# Minibinder design against a nuclear pore complex subunit

The target is a nuclear pore complex subunit from a Bacteroidales bacterium, possibly just one domain of it.

Target sequence: MEGYFTAASEDSPSIMFDAEKGFIEIVGKSLPENANACYNPLFNLVKEYIKSPQQKTTVNLRLLYLNSSSAKKILEIITLLECLPKQGYDVDLLWHYNANDEDMHEEGEEFKRMTDLQVTLISEE

Starting binder sequence: HNLTPKERLRKRQLKAFMIHYRLKRLLAKGTIDSPEDKAALAEIQREIAGLTEEEIAFLIRFGFIDQ

Every structure and binding effect here is a computational prediction, and none was measured.

## Step 1

What do Lys11Arg, Phe17Trp and Tyr21Trp, all in the binder's first helix, do together?

Result: Computed binding goes down sharply, so the starting binder remains the working design. Originally, Lys11 forms a salt bridge with target Asp103, Phe17 nestles against target Ser68, Ala71, Lys72 and Leu75, and Tyr21 meets target Leu75 and Met114. The variant cannot be placed reliably. The bulkier tryptophans may crowd this surface, but no mutation is tested alone.

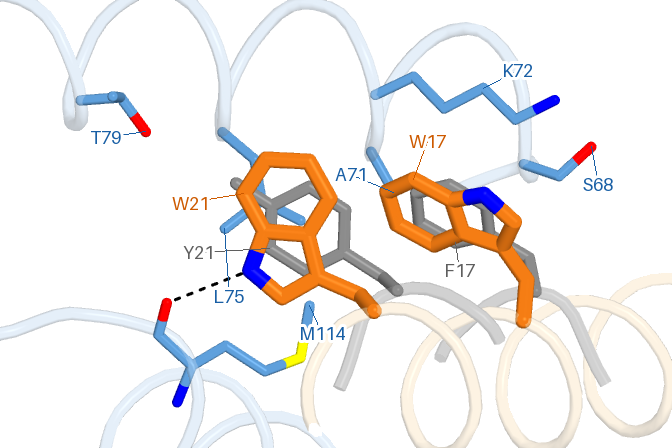
Phe17Trp and Tyr21Trp near target Ala71, Lys72, Leu75 and Met114, with old side chains gray, new ones orange and target residues blue. Throughout, dashed lines are the polar contacts of just the one model drawn; only those that persist from model to model count as bonds in the text.

## Step 2

How does Met18Arg, in helix 1, affect the binder?

Result: It is predicted to be severely damaging and is dropped. Met18 lies against target Glu110, Phe111 and Met114, whereas the arginine variant has no dependable bound structure. A charged group probably suits this largely nonpolar patch poorly, despite the nearby glutamate.

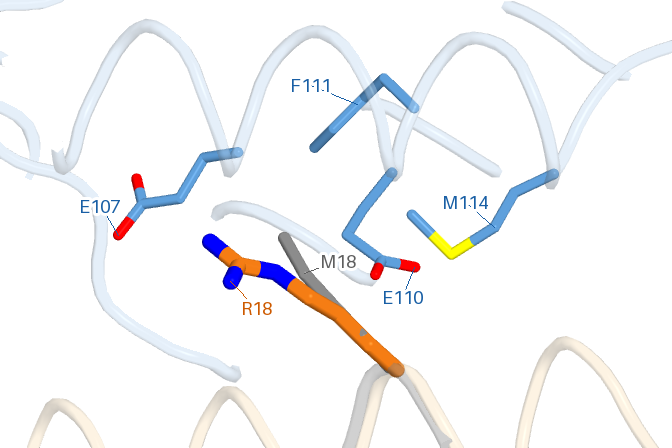
Met18Arg, overlaid on the earlier design's pose, with target Glu107, Glu110, Phe111 and Met114.

## Step 3

What happens when Arg10Glu reverses a charge early in helix 1?

Result: Computed binding goes up, and this becomes the working design. Arg10 rests against target Leu31 and Asn67, while Glu10 hydrogen bonds to target Tyr65. Binder Lys11 also shifts its packing from target Asp103 to Tyr65. A carboxylate is a good acceptor for a tyrosine hydroxyl, which may explain the gain.

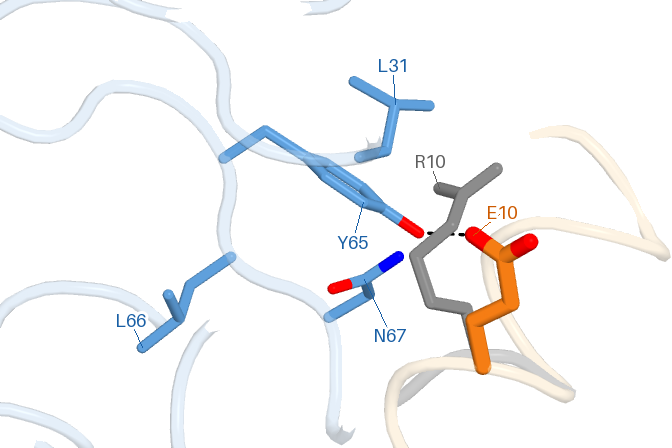
Arg10Glu with target Leu31, Tyr65, Leu66 and Asn67.

## Step 4

What follows from Lys15Asn and Arg25Lys in helix 1?

Result: The variant is far less likely to bind, by the model, and is discarded. Lys15 has no consistent partner in the working design. Arg25, however, forms salt bridges with target Glu82 and Asp116, hydrogen bonds to the Met114 backbone and touches Thr115. No reliable complex emerges for the variant. Lysine keeps the charge but lacks arginine's broad, branched tip, making Arg25Lys the likelier cause.

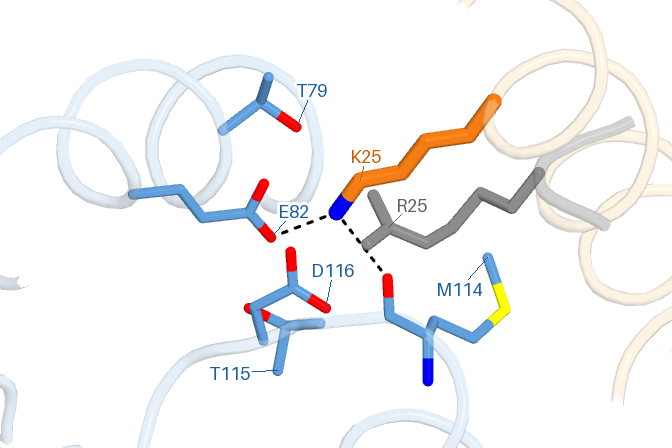
Arg25Lys with target Glu82, Met114, Thr115 and Asp116.

## Step 5

How does the binder fare with Glu10Asp in helix 1 and Glu47Ser in helix 2?

Result: Computed binding drops steeply, and neither mutation is kept. Glu10 hydrogen bonds to target Tyr65, and Glu47 sits near the like-charged target Glu110. The variant's placement is uncertain. Aspartate may be too short to reach the tyrosine, though the serine could also be responsible.

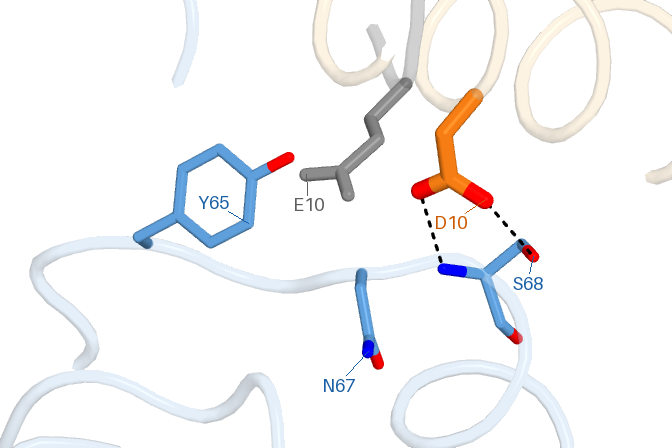
Glu10Asp with target Tyr65, Asn67 and Ser68.

## Step 6

What is the effect of Ala40Glu in helix 2 with Arg61Asn in helix 3?

Result: The pair is predicted to be advantageous and joins the working design. Ala40 has no regular partner, but Glu40 forms a salt bridge with target Arg113. Position 61 makes no lasting target contact before or after. The new charge pair is a plausible explanation, although it is not isolated.

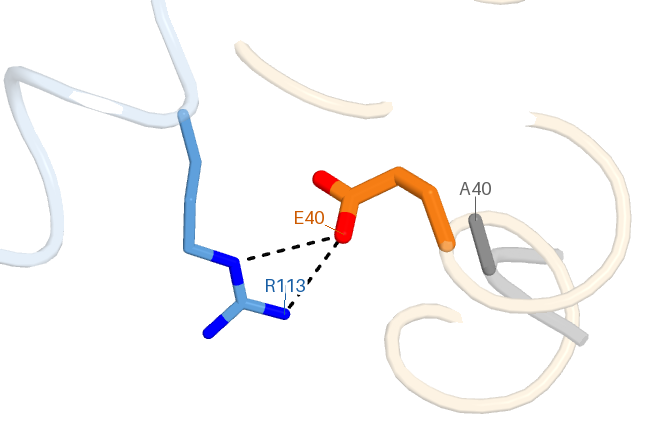
Ala40Glu with target Arg113.

## Step 7

What do Glu55Asp, Leu59Gly and Gly63Val do in helix 3?

Result: The binder is more likely to bind, by the model, and all three carry forward. None of these positions steadily touches the target in either design. Instead, binder Phe62 gains contact with target Ser68 and Ser69, and its backbone hydrogen bonds to target Lys72, while binder Phe64 leaves that lysine. The benefit seems indirect, perhaps from reshaping the end of the helix.

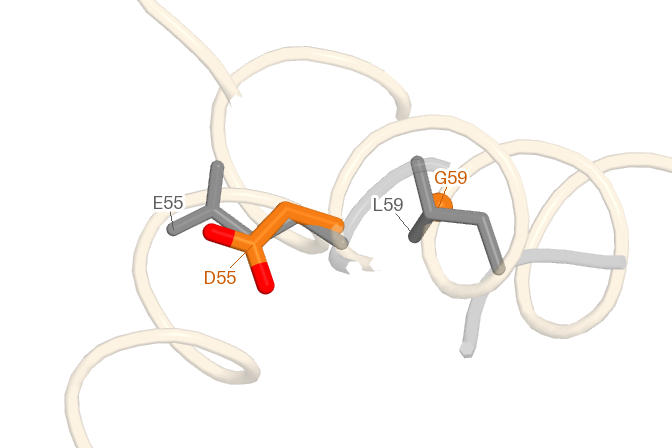
Glu55Asp and Leu59Gly, with no target residue near enough to draw.

## Step 8

What comes of combining Leu14Asn, Tyr21Ala and Arg22Gln in helix 1?

Result: The combination is predicted to be highly damaging and is set aside. Leu14 lies against target Leu66 and Glu107, Tyr21 covers target Leu75 and Met114, and Arg22 forms a salt bridge with target Glu110. The model finds no convincing arrangement for the variant. Giving up nonpolar surface and a charge pair together probably costs too much, but their shares are unknown.

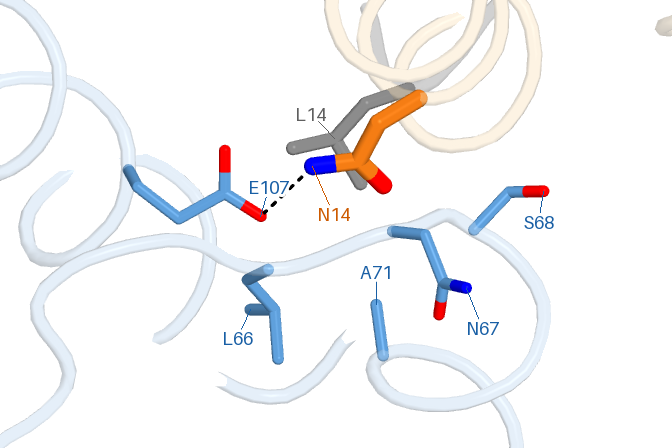
Leu14Asn with target Leu66, Asn67, Ser68, Ala71 and Glu107.

## Step 9

Does Asp66Asn, in the binder's terminal loop, change anything?

Result: It is predicted to be tolerated, with about the same binding, and the working design keeps Asp66. Both residues hydrogen bond to target Lys72 through their backbone, which likely explains why the charge matters little. Binder Lys11 moves its packing from target Tyr65 to Asp103.

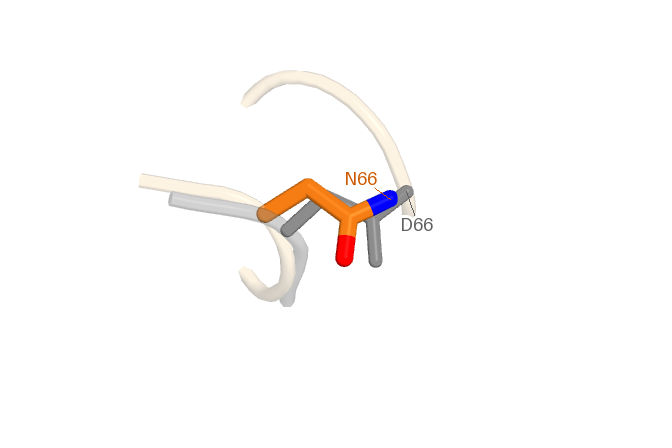
Asp66Asn, with no target residue within drawing range.

## Step 10

What if Asp66Asn is joined by Glu7Ala and Glu10Ile in helix 1?

Result: Computed binding goes down, so the working design stands. Ala7 loses the contact Glu7 has with target Tyr65, and Ile10 trades the hydrogen bond to that tyrosine for contact with target Leu31 and Asn67. Binder Lys11 also leaves Tyr65 and switches its salt bridge from target Glu107 to Asp103. Asn66 keeps its backbone bond and is neutral alone, so the helix 1 mutations are the likelier cause.

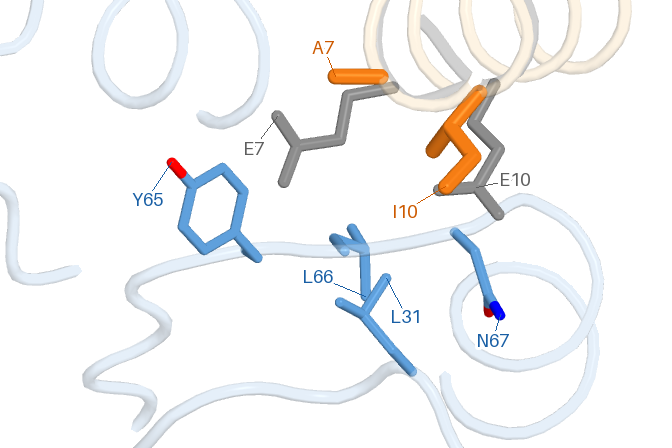
Glu10Ile and Glu7Ala with target Leu31, Tyr65, Leu66 and Asn67.

## Step 11

How do His20Phe in helix 1 and Phe62Leu in helix 3 affect the complex?

Result: Computed binding goes up, and both enter the working design. Position 20 has no steady target partner either way. Leu62 gives up target Ser69 but retains Ser68, Lys72 and the backbone hydrogen bond.

Binder Leu14 and Phe17 now rest against target Ser68, while binder Gln13 and Leu14 lose their backbone bonds to it. Binder Glu43 gains a salt bridge with target Arg113, and binder Glu47 no longer sits close to target Glu110. The binder may be seated better overall, but neither mutation can take sole credit.

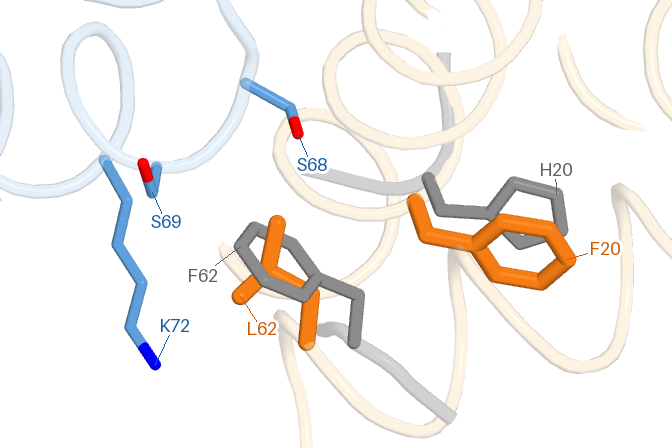
Phe62Leu and His20Phe with target Ser68, Ser69 and Lys72.

## Step 12

What do Phe17Ile in helix 1 and Glu40Leu in helix 2 do together?

Result: By the model, this variant is much less likely to bind, and it is not retained. Phe17 spans target Ser68, Ala71, Lys72 and Leu75, and Glu40 pairs with target Arg113. The variant has no trustworthy docked position. Branched isoleucine may fit poorly where a flat ring lies, and leucine cannot form the salt bridge.

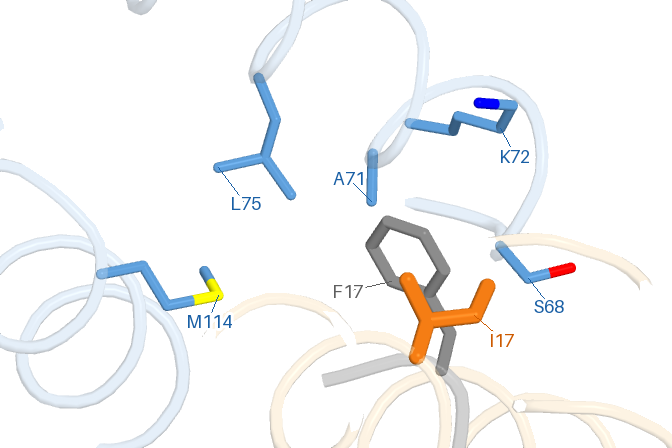
Phe17Ile with target Ser68, Ala71, Lys72, Leu75 and Met114.

## Step 13

What does Lys11Ile do on its own in helix 1?

Result: Computed binding falls a long way, and Lys11 stays. Lysine lies along target Tyr65 and forms a salt bridge with target Glu107. Isoleucine only grazes the tyrosine, and binder Glu7 and Glu10 also stop packing against it. A long side chain with a positive tip appears to hold this end of the interface together.

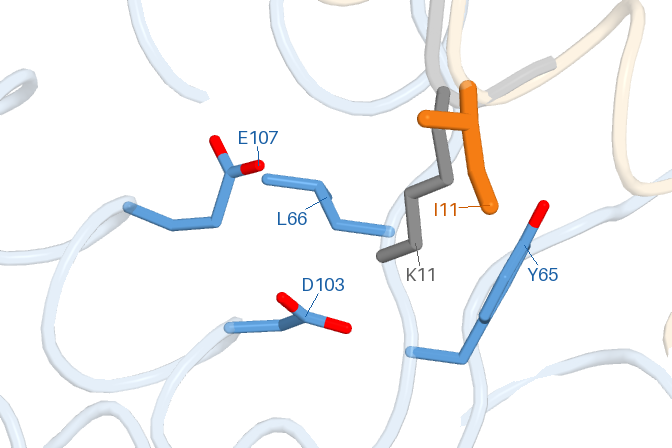
Lys11Ile with target Tyr65, Leu66, Asp103 and Glu107.

## Step 14

How does helix 1 respond to Glu10Ser and Leu14Arg?

Result: The pair is predicted to be strongly damaging and is not adopted. Ser10 loses target Tyr65 and merely brushes the neighboring residues. Leu14 touches target Ser68 and Glu107, whereas Arg14 hydrogen bonds to Ser68 and the Leu66 and Asn67 backbones, and forms a salt bridge with Glu107.

Meanwhile, binder Lys11 and Met18 lose their respective salt bridge and packing with target Glu107, and binder Arg22 loses its bridge to target Glu110. The arginine may displace established interactions, so new bonds need not mean a better design.

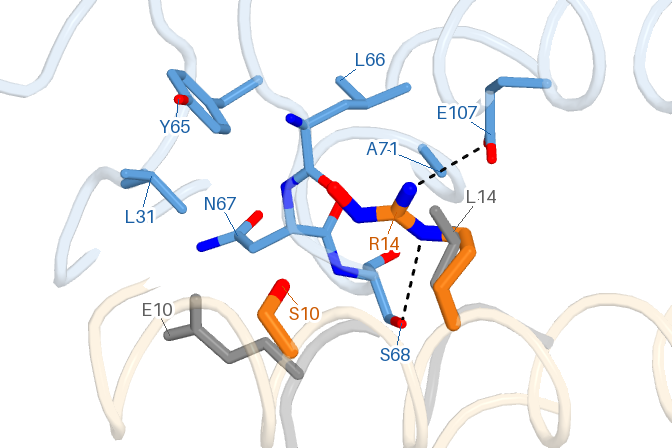
Leu14Arg and Glu10Ser with target Tyr65, Leu66, Asn67, Ser68 and Glu107.

## Step 15

What happens with Lys11Tyr, Gln13Tyr and Phe17Ala in helix 1?

Result: Computed binding goes down heavily, leaving the working design unchanged. Gln13 only skims target Ser68, but Lys11 pairs with target Glu107 and Phe17 covers target Ala71, Lys72 and Leu75. The variant cannot be positioned with confidence. Losing either the lysine's charge or the phenylalanine's ring could account for this.

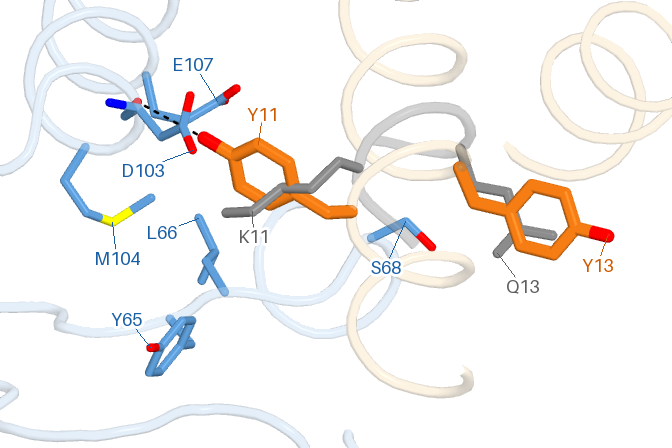
Lys11Tyr and Gln13Tyr with target Tyr65, Ser68, Asp103 and Glu107.

## Step 16

What if Glu10Arg and Glu40Ala restore the starting residues at these positions?

Result: The reversions are predicted to be tolerated, with little net change, and the working design keeps both glutamates. Arg10 exchanges target Tyr65 for contact with Asn67 and a hydrogen bond to the Leu66 backbone. Ala40 loses target Arg113, and binder Lys11 loses its bridge to target Glu107.

The contacts do not fully explain why so little changes. Arginine's new bond may compensate, and the glutamates' value may depend on the surrounding sequence.

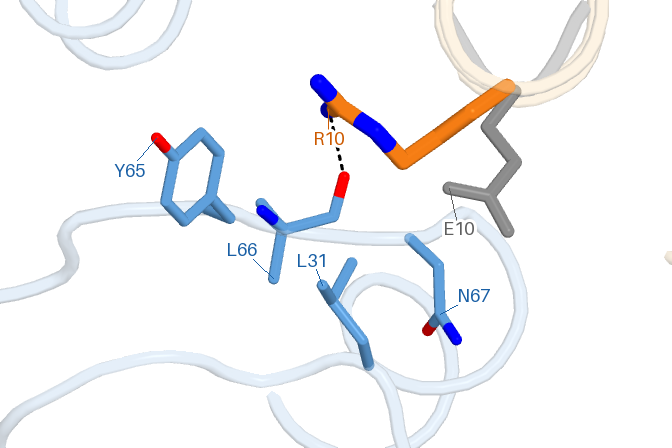
Glu10Arg with target Leu31, Tyr65, Leu66 and Asn67.

## Step 17

What is the effect of Glu10His, Gln13Lys and Arg25Asn in helix 1?

Result: The model makes this binder far less likely to bind, and the mutations are dropped. His10 touches target Tyr65 without hydrogen bonding, and position 13 remains marginal. Asn25 keeps the bond to the target's Met114 backbone but loses the salt bridges with Glu82 and Asp116 and the packing against Met114 and Thr115. Those losses are the likeliest cause, consistent with step 4, though again not isolated.

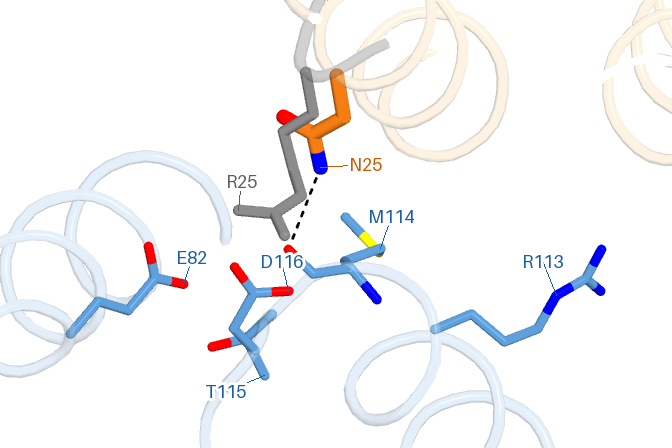
Arg25Asn with target Glu82, Met114, Thr115 and Asp116.

## Step 18

How do Leu9Arg and Met18Phe in helix 1 combine with Leu62His in helix 3?

Result: Computed binding goes down, and none is kept. Position 9 has no steady target contact, and Phe18 meets the same target residues as Met18: Glu107, Glu110, Phe111 and Met114. His62 adds contact with target Ser69 and a bond to the Ser68 backbone, while binder Glu43 loses its bridge to target Arg113. These contacts do not clearly explain the decline, although a rigid ring may fit less well than flexible methionine.

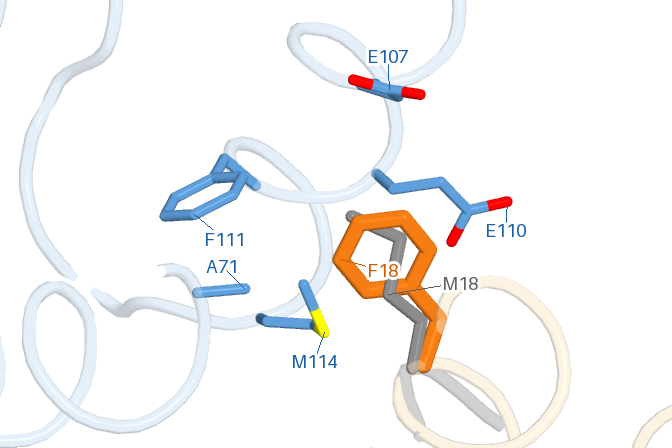
Met18Phe with target Ala71, Glu107, Glu110, Phe111 and Met114.

## The final design

The best design comes from step 11 and carries Arg10Glu, His20Phe, Ala40Glu, Glu55Asp, Leu59Gly, Arg61Asn, Phe62Leu and Gly63Val. Its computed binding is far above that of the starting binder, and its interface is modelled with confidence.

Final sequence: HNLTPKERLEKRQLKAFMIFYRLKRLLAKGTIDSPEDKAELAEIQREIAGLTEEDIAFGINLVFIDQ

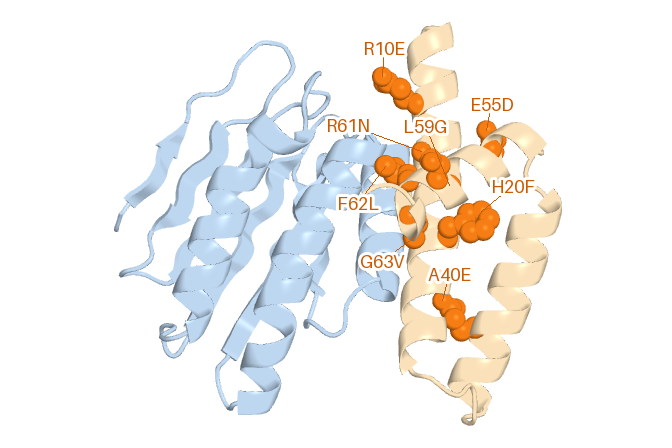
The final complex, with the target pale blue, the binder pale orange and side chains that differ from the start as orange spheres.

## What this target wants from a binder

The predictions favor keeping the central face of binder helix 1: nonpolar Leu14, aromatic Phe17 and Tyr21, and flexible Met18. Together these cover target Ser68, Ala71, Leu75, Phe111 and Met114. Long, positive side chains flank them, with Lys11 reaching target Glu107, Arg22 reaching Glu110, and Arg25 reaching Glu82 and Asp116.

The edges allow more choice. Binder position 10 accepts glutamate for target Tyr65 or, in the later design, arginine for the adjacent backbone. Binder Glu40 and Glu43 complement target Arg113, though Glu40 appears dispensable. The backbones of binder Leu62 and Asp66 engage target Lys72, and mutations without direct contacts may help position them.

The clearest predicted things to avoid are arginine at binder position 18 and isoleucine at 11, each tested alone. Combined mutations also argue, less conclusively, against resizing the rings at 17 and 21, putting polar residues at 14, or shortening Arg22 and Arg25.